# Side-chain changes in a nanobody aimed at a DUF4326 protein

The target is a DUF4326 domain-containing protein from Cyanophyceae, possibly a single domain of it: MIKVSNGYIVGWDAGHYIGRAGKGKKGSALANPFKLADTSNSEERDRVIAKYRRWLWQKIQEKDAAVMAELFYLKEQAIANELNLLCFCKQPTREVACHGDVIKSCLEWMIK

The starting binder was a 112-residue nanobody (VHH), numbered sequentially rather than by an antibody scheme: EVQLVESGGGLVQAGGSLRLSCVASGITVESSMIAWYRQPPGNERDWVATIFDGNTGYADSVKGRFTVSRDNAKNTLYLQMNSLEPEDTATYYCWDAFRGIWGQGTLVTVSS

The two are predicted to dock like this:
């Protein structure tokens, strides 16, 4: 089982951080390089997530060593245990699209 | 049976160099994705470097100091570690990402 959760809600020790370096966190190779100007704008968010999906696919096609290593590491954790991908975006009261959803879909495809 | 055996660890003074080896059996390193991880005392395993299909990737903390390479004839990976710092003290593991298999590790201690 793979989940995408907000680290502020579930705790930053509850899973694998997938965000950018900063605020005492090591950056993930899977961090979203596309910034969202208005966090409440769902159309902008959907466009940013679409850019991220294309970017991740390009990294996989390039056989980027850091991205591929992290994806396979997470795949093995998801097979062995429940995997919790930690981001800043998810909210308990509403659905929020996140680059973690793209990573989750990719890992689920790799497991099949 | 797939097996990875690390060697070359030891005690070294800060600023020194060390080369680790990872000898594989039951797989061909050329056709696999092999990563180096390290586990500092009392901490989780951290990714260090990966080689995959001729591409290499490095953690930010080791870029410019560490070089991963392989010798296909000897079915062996190497990690050349230069300009070592006390923070590099850890047990170093090689990991076959495609099979999810770890070696037993080799200890590197960097004295100040």
């Amino acid at each position: 089982m793979i989940k995408v959760s907000n680290g502020y809600i579930v705790g930053w020790d509850a899973g694998h951080y997938i965000g950018r370096a900063g605020k005492g966190k090591k950056g993930s190779a899977l961090a979203n390089p596309f910034k969202l100007a208005d966090t409440s704008n769902s159309e902008e968010r959907d466009r940013v997530i679409a850019k991220y999906r294309r970017w991740l696919w390009q990294k996989i096609q390039e056989k980027d060593a850091a991205v591929m290593a992290e994806l396979f590491y997470l795949k093995e954790q998801a097979i062995a245990n429940e995997l919790n991908l930690l981001c800043f975006c998810k909210q308990p009261t509403r659905e929020v699209a996140c680059h973690g959803d793209v990573i989750k879909s990719c890992l689920e495809w790799m497991i099949k | 049976e797939v097996q990875l055996v690390e060697s070359g660890g030891g005690l070294v003074q800060a600023g020194g160099s060390l080369r680790l080896s990872c000898v594989a059996s039951g797989i061909t390193v050329e056709s696999s994705m092999i990563a180096w991880y390290r586990q500092p005392p009392g901490n989780e395993r951290d990714w260090v470097a990966t080689i995959f299909d001729g591409n290499t990737g490095y953690a930010d903390s080791v870029k410019g100091r560490f070089t991963v390479s392989r010798d296909n004839a000897k079915n062996t990976l190497y990690l050349q570690m230069n300009s070592l710092e006390p923070e590099d003290t850890a047990t170093y593991y090689c990991w076959d990402a495609f099979r999810g298999i770890w070696g037993q590790g080799t200890l590197v201690t960097v004295s100040s």

The site was mostly helical, made up of target residues E62, A65, A66, M68, A69, F72, Y73 and E76, with K26, K63 and D64 in loops. The nanobody met it with all three CDRs and several framework residues.

Nothing was tested at the bench: the structures and all changes in binding are a model's predictions. Each design was built on, and compared with, the best one so far, called the current lead.

## M to L at position 33, T to N at 56, G to S at 100

The binder's M33, in CDR1, lay against target M68, A69 and F72. T56 in CDR2 grazed target A65, and G100 in CDR3 grazed target E76. With all three replaced, predicted affinity rose, and this design became the current lead.

L33 kept M68 and A69 but lost F72, while N56 remained marginal. S100 rested against E76 and hydrogen-bonded to it, and the binder's W95 and W102 gained hydrogen bonds to the same glutamate. Donors gathering around a carboxylate could explain the gain, though no substitution was tested separately.

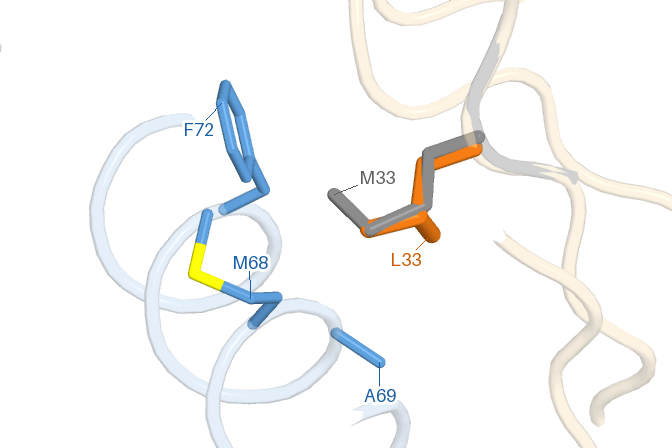
M to L at position 33 beside target M68, A69 and F72, with the old side chain gray, the new one orange and target residues blue. The close-ups each come from a single predicted structure, whose polar contacts are dashed; the text follows the consensus of the predictions, so the two can differ.

## F to Y at position 98

F98, in the binder's CDR3, sat against target F72. Adding a hydroxyl to its ring made predicted affinity fall, so the current lead stood.

Y98 still touched F72, and the binder's L33 regained contact with that ring. These contacts do not explain the decline.

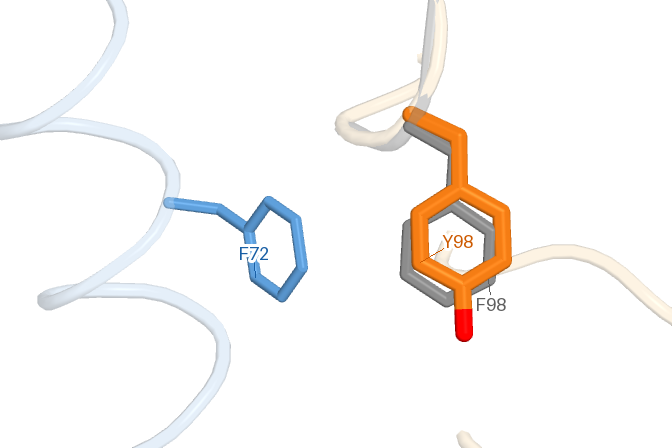
F to Y at position 98, with target F72.

## F to W at position 98

This design gave target F72 a larger aromatic partner in place of the binder's F98. Predicted affinity fell sharply, and the model could no longer place the nanobody reliably. The fused rings of tryptophan may be too broad for this spot.

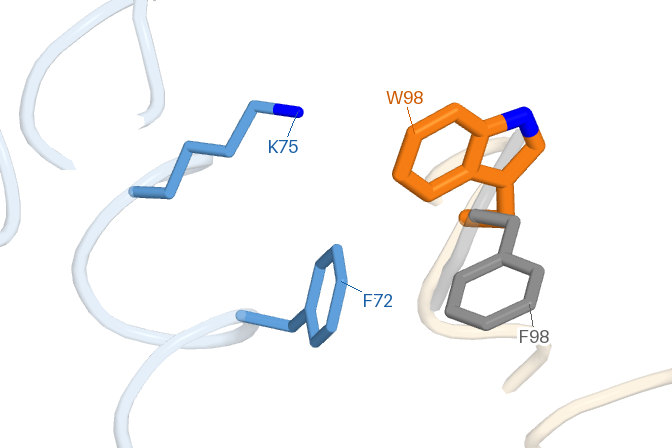
F to W at position 98, with target F72 and K75.

## L to W at position 33, F to Y at 52, A to Q at 97

In the current lead, L33 touched target M68 and A69, F52 in CDR2 touched K63 and M68, and A97 in CDR3 touched F72. Enlarging all three brought a steep fall in predicted affinity, with no dependable complex to inspect. Crowding around M68 and F72 is plausible, but the blame cannot be assigned to one substitution.

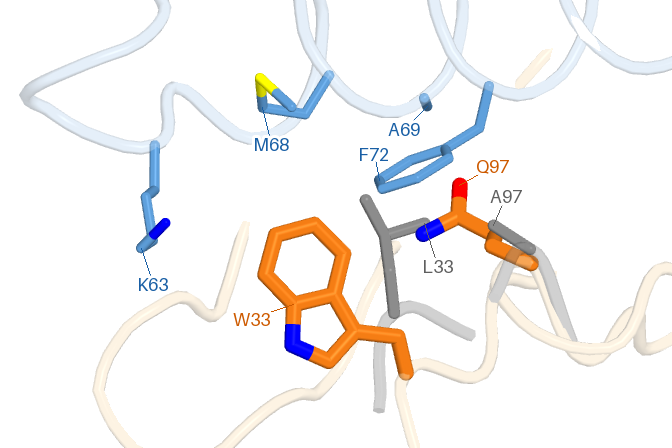
L to W at position 33 and A to Q at 97, with target K63, M68, A69 and F72.

## D to E at position 53, N to Q at 55, N to D at 56

These substitutions all lay in CDR2. D53 formed a salt bridge with target K63, N55 hydrogen-bonded to the backbone of target E62 and K63, and N56 brushed A65. Predicted affinity fell a long way, and the binding geometry became uncertain.

E and Q keep the chemistry of D and N but add a methylene, so they may have overshot their partners. The extra negative charge at 56 could also have been unwelcome near this partly acidic stretch of the target.

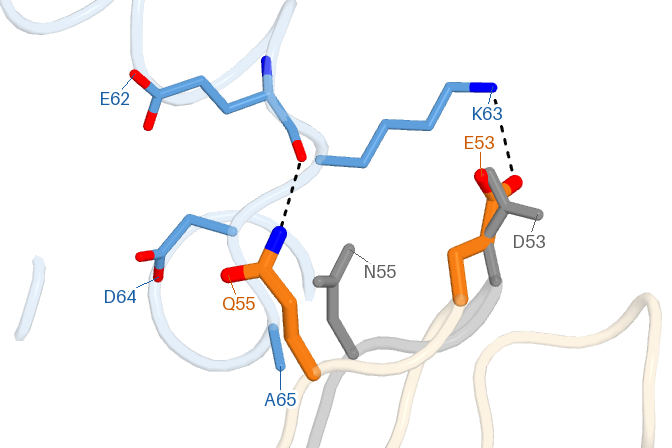
N to Q at position 55 and D to E at 53, with target E62, K63, D64 and A65.

## F to K at position 98

Here the binder ring lying against target F72 gave way to a flexible, positively charged chain. The result was a large fall in predicted affinity and no trustworthy placement. Lysine can pair with an aromatic face, but it probably could not replace the flat nonpolar surface of a ring.

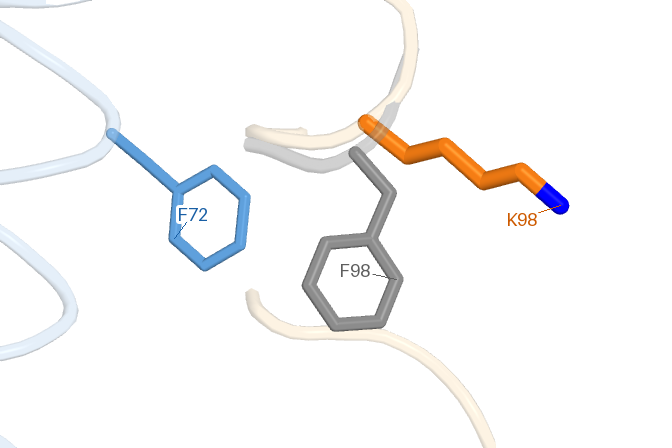
F to K at position 98, with target F72.

## F to I at position 98

Isoleucine offered target F72 a partner that was hydrophobic like F98, but branched and aliphatic. Predicted affinity fell heavily, leaving the complex unresolved. With the W and K results, this suggests that position 98 needed a particular ring shape as well as nonpolar character.

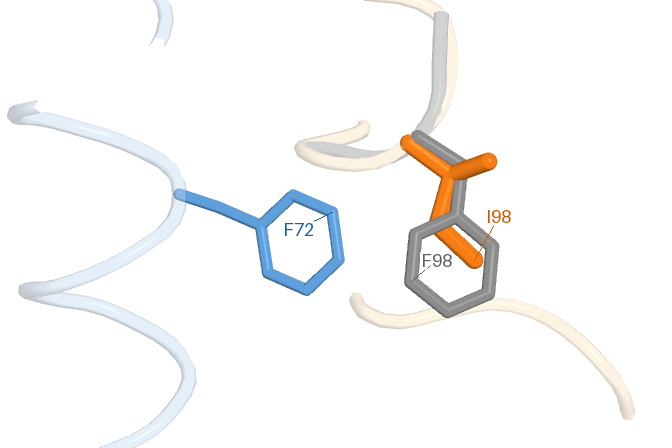
F to I at position 98, with target F72.

## L to W at position 33, T to M at 50, S to N at 100

L33 rested on target M68 and A69, T50 in CDR2 on A65 and A69, and S100 hydrogen-bonded to E76. This combination sent predicted affinity far down, and no convincing arrangement emerged.

W33 had now appeared in two unsuccessful designs, though never alone. The long methionine or the altered donor at 100 could equally have contributed.

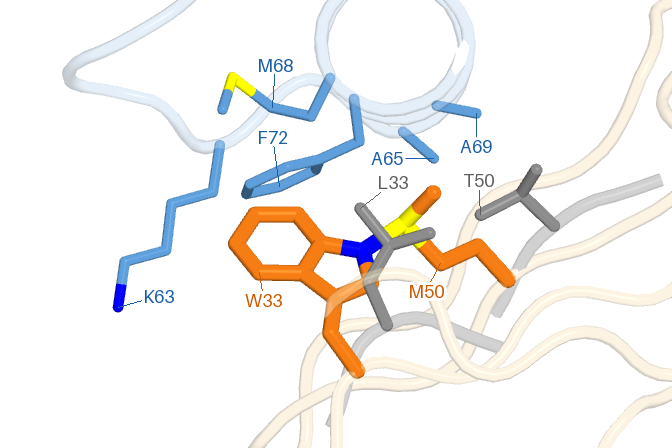
L to W at position 33 and T to M at 50, with target K63, A65, M68, A69 and F72.

## T to S at position 50

The binder's T50 faced target A65 and A69, and serine removed only its methyl group. Predicted affinity rose, making this the current lead.

S50 gave up A69, stayed against A65 and formed a hydrogen bond to the A65 backbone. The binder's L33 also reached target F72. Alanines leave a helix backbone relatively exposed, and losing the methyl probably let the hydroxyl approach it more closely.

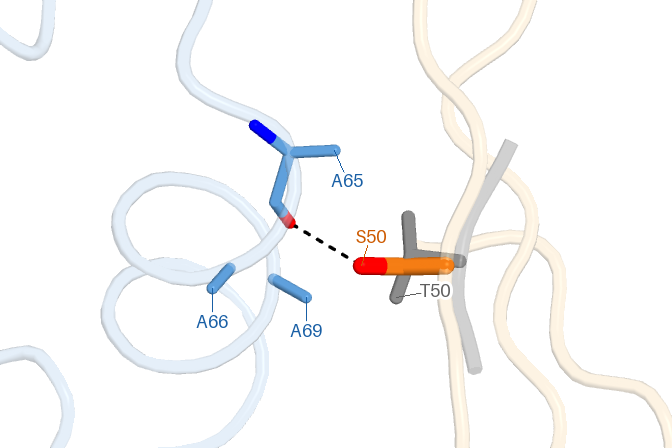
T to S at position 50, with target A65, A66 and A69.

## S to F at position 50, D to W at 53, N to F at 56

Aromatics replaced three polar CDR2 residues: S50, bonded to the target A65 backbone; D53, paired with K63; and N56, at the fringe of A65. Predicted affinity fell drastically, and the model found no reliable fit.

The new side chains could supply neither the serine's hydrogen bond nor the salt bridge. Those losses, along with the added bulk, are likely causes.

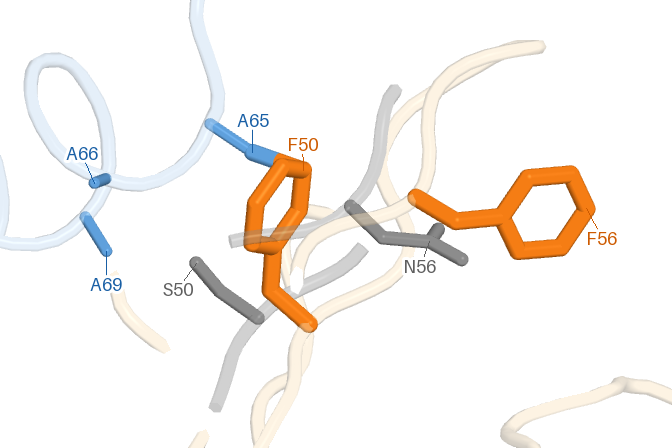
S to F at position 50 and N to F at 56, with target A65, A66 and A69.

## L to F at position 33, G to R at 57, F to Y at 98

L33 now touched target M68 and F72, G57 in CDR2 skimmed A65 and A66, and F98 lay against F72. A large fall in predicted affinity followed, with the nanobody's position left in doubt.

Y98 alone had cost less in an earlier background. That casts suspicion on the extra volume at 33 or 57, without separating them.

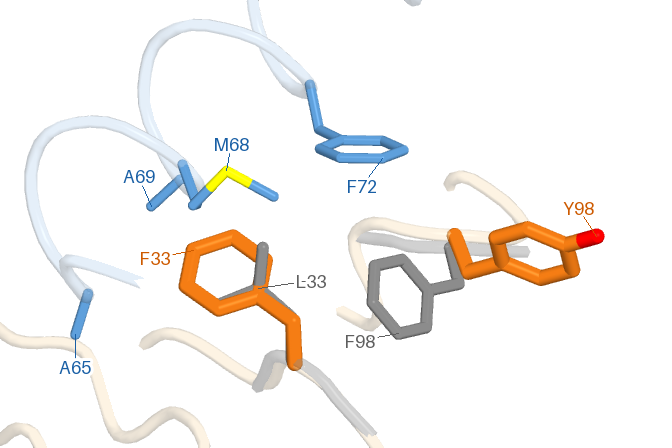
L to F at position 33 and F to Y at 98, overlaid on the earlier design's pose, with target A65, M68, A69 and F72.

## I to L at position 34, N to L at 56, F to Y at 98

I34 in CDR1 had no steady target contact, N56 only brushed target A65, and F98 touched F72. Together these substitutions made predicted affinity rise, and all three were carried into the current lead.

Their own contacts were essentially unchanged, but the binder's W95 gained target A69. The leucines may have subtly reseated the loops, though the contacts leave the cause open. Since Y98 had been unfavorable alone, it may have depended on its background or simply been outweighed.

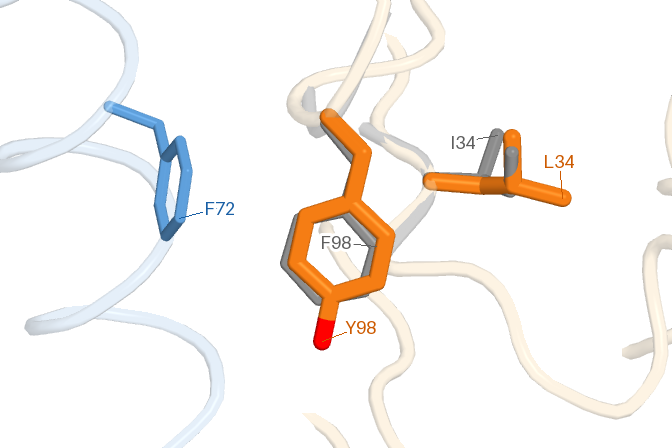
F to Y at position 98 and I to L at 34, with target F72.

## S to T at position 50, F to W at 52, A to L at 97

S50 hydrogen-bonded to the target A65 backbone, F52 spanned K63, A65 and M68, and A97 touched F72. With each enlarged, predicted affinity fell steeply and no credible complex remained.

T50 reversed an earlier gain, but previous designs had bound with it in the model. W52 or L97 therefore seems the likelier source of so large a loss.

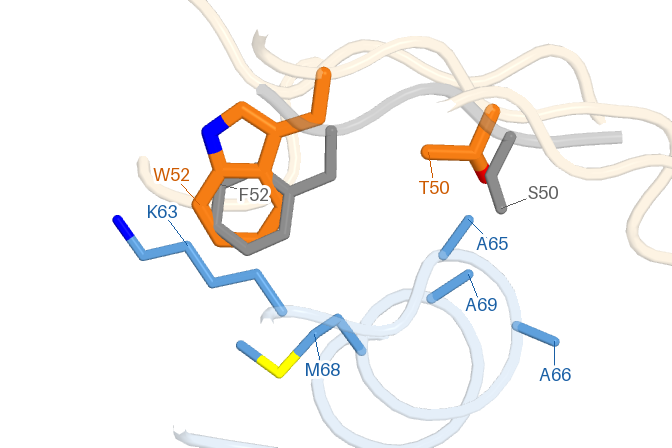
F to W at position 52 and S to T at 50, with target K63, A65, A66, M68 and A69.

## A to M at position 97

The binder's A97 met target F72 with just a methyl group, and methionine extended it into a long, flexible chain. Predicted affinity fell sharply, and the placement became unreliable. Methionine often suits aromatic neighbors, so a shortage of room is the more likely explanation.

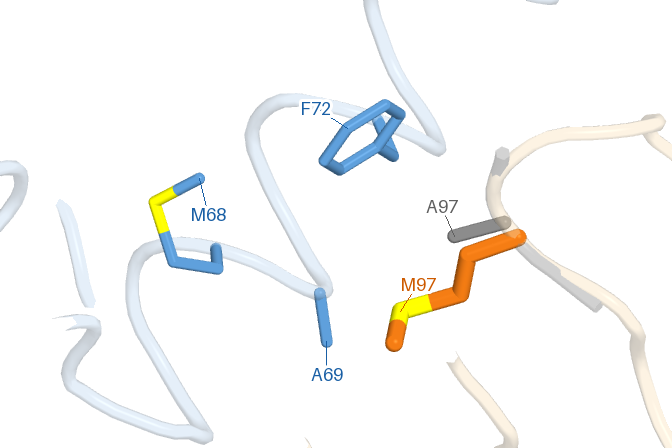
A to M at position 97, with target M68, A69 and F72.

## G to A at position 57

The binder's G57 made only glancing contact with target A65 and A66. Adding a methyl left predicted affinity about level, and the current lead kept its glycine.

A57 settled against both alanines. There was apparently room for it, but the added contact brought no clear benefit.

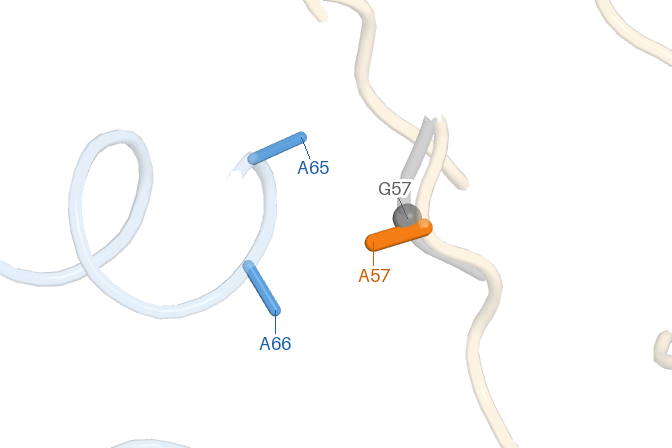
G to A at position 57, with target A65 and A66.

## F to E at position 52

The binder's F52 covered target K63, A65 and M68, and glutamate put a negative charge in its place. Predicted affinity fell, so the substitution was dropped.

E52 made a salt bridge with K63 but lost A65 and M68. The binder's D53 lost its own bridge to K63, L33 lost F72, and S50 no longer nestled against A65. The design seems to have traded one salt bridge for another while giving up nonpolar contact.

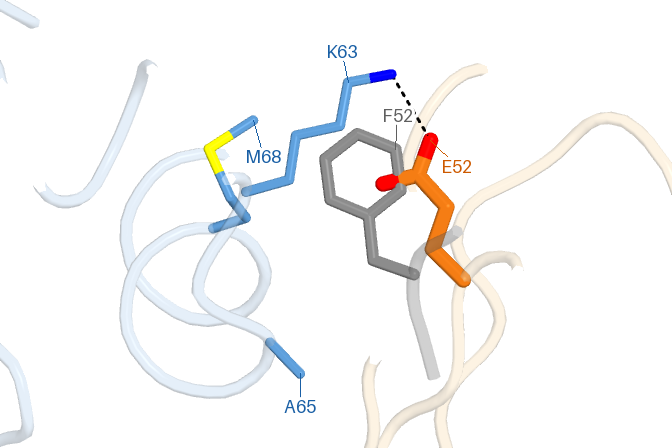
F to E at position 52, with target K63, A65 and M68.

## S to H at position 50

S50 lay against target A65 and bonded to its backbone. Histidine, another possible hydrogen-bond donor, caused a deep fall in predicted affinity, with no well-defined binding mode. Its ring was probably too large for a space where even threonine had done less well than serine.

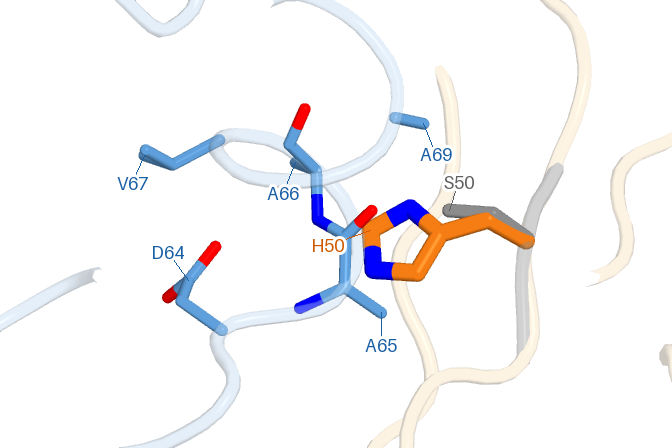
S to H at position 50, overlaid on the earlier design's pose, with target D64, A65, A66, V67 and A69.

## A to I at position 97

This design replaced the binder's A97, next to target F72, with a branched hydrophobic residue. Predicted affinity fell far, and the model could not settle on a complex. Every larger residue tried here (Q, L and M as well as I) came with a severe loss. M and I were tested alone, which supports a tight size limit.

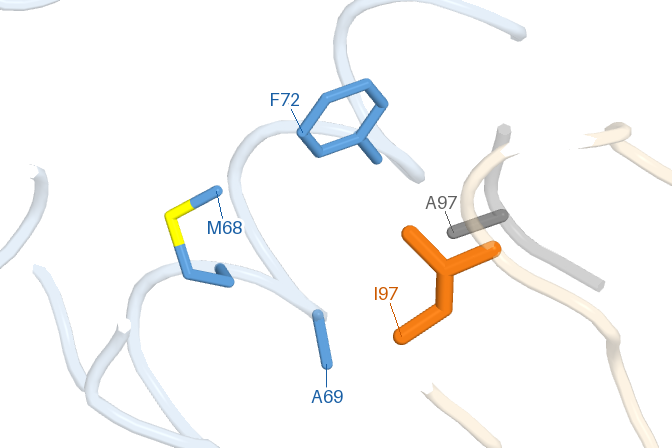
A to I at position 97, with target M68, A69 and F72.

## The final design

The best design overall carried L33, L34, S50, L56, Y98 and S100. Its predicted affinity was far above that of the starting nanobody, and its interface was modelled with confidence.

Final sequence: EVQLVESGGGLVQAGGSLRLSCVASGITVESSLLAWYRQPPGNERDWVASIFDGNLGYADSVKGRFTVSRDNAKNTLYLQMNSLEPEDTATYYCWDAYRSIWGQGTLVTVSS

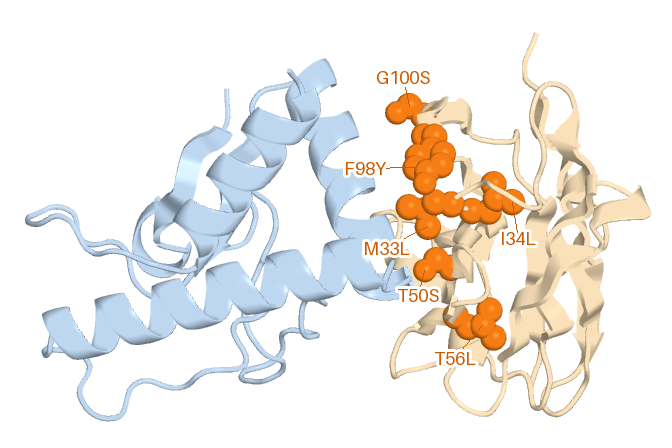
The whole final complex, with the target pale blue, the binder pale orange and side chains that differ from the start as orange spheres.

## What this target wants from a binder

The predictions favor a close nonpolar fit over target M68, A69, F72 and Y73. The binder's L33, W95, A97 and Y98 surrounded F72, framework Y37 and W102 joined W95 at Y73, and W47 covered A66. Position 97 did best as alanine, position 98 as a single aromatic ring (F or Y, depending on context), and position 52 as phenylalanine across target K63, A65 and M68.

Around that core, the predictions favor well-placed polar groups. Serine at 50 reached the target A65 backbone, and S100, W95 and W102 donated hydrogen bonds to E76. D53 paired with target K63, N55 bonded to the E62 and K63 backbone, and D46 paired with K26, although none of these three was varied alone. Positions 56 and 57 were peripheral, accepting leucine and alanine respectively.

The main thing to avoid, by these predictions, is extra bulk at 50 and 97, and probably at 33. They also argue against W, K or I at 98, and against giving up the ring at 52 for a charge that competes for target K63.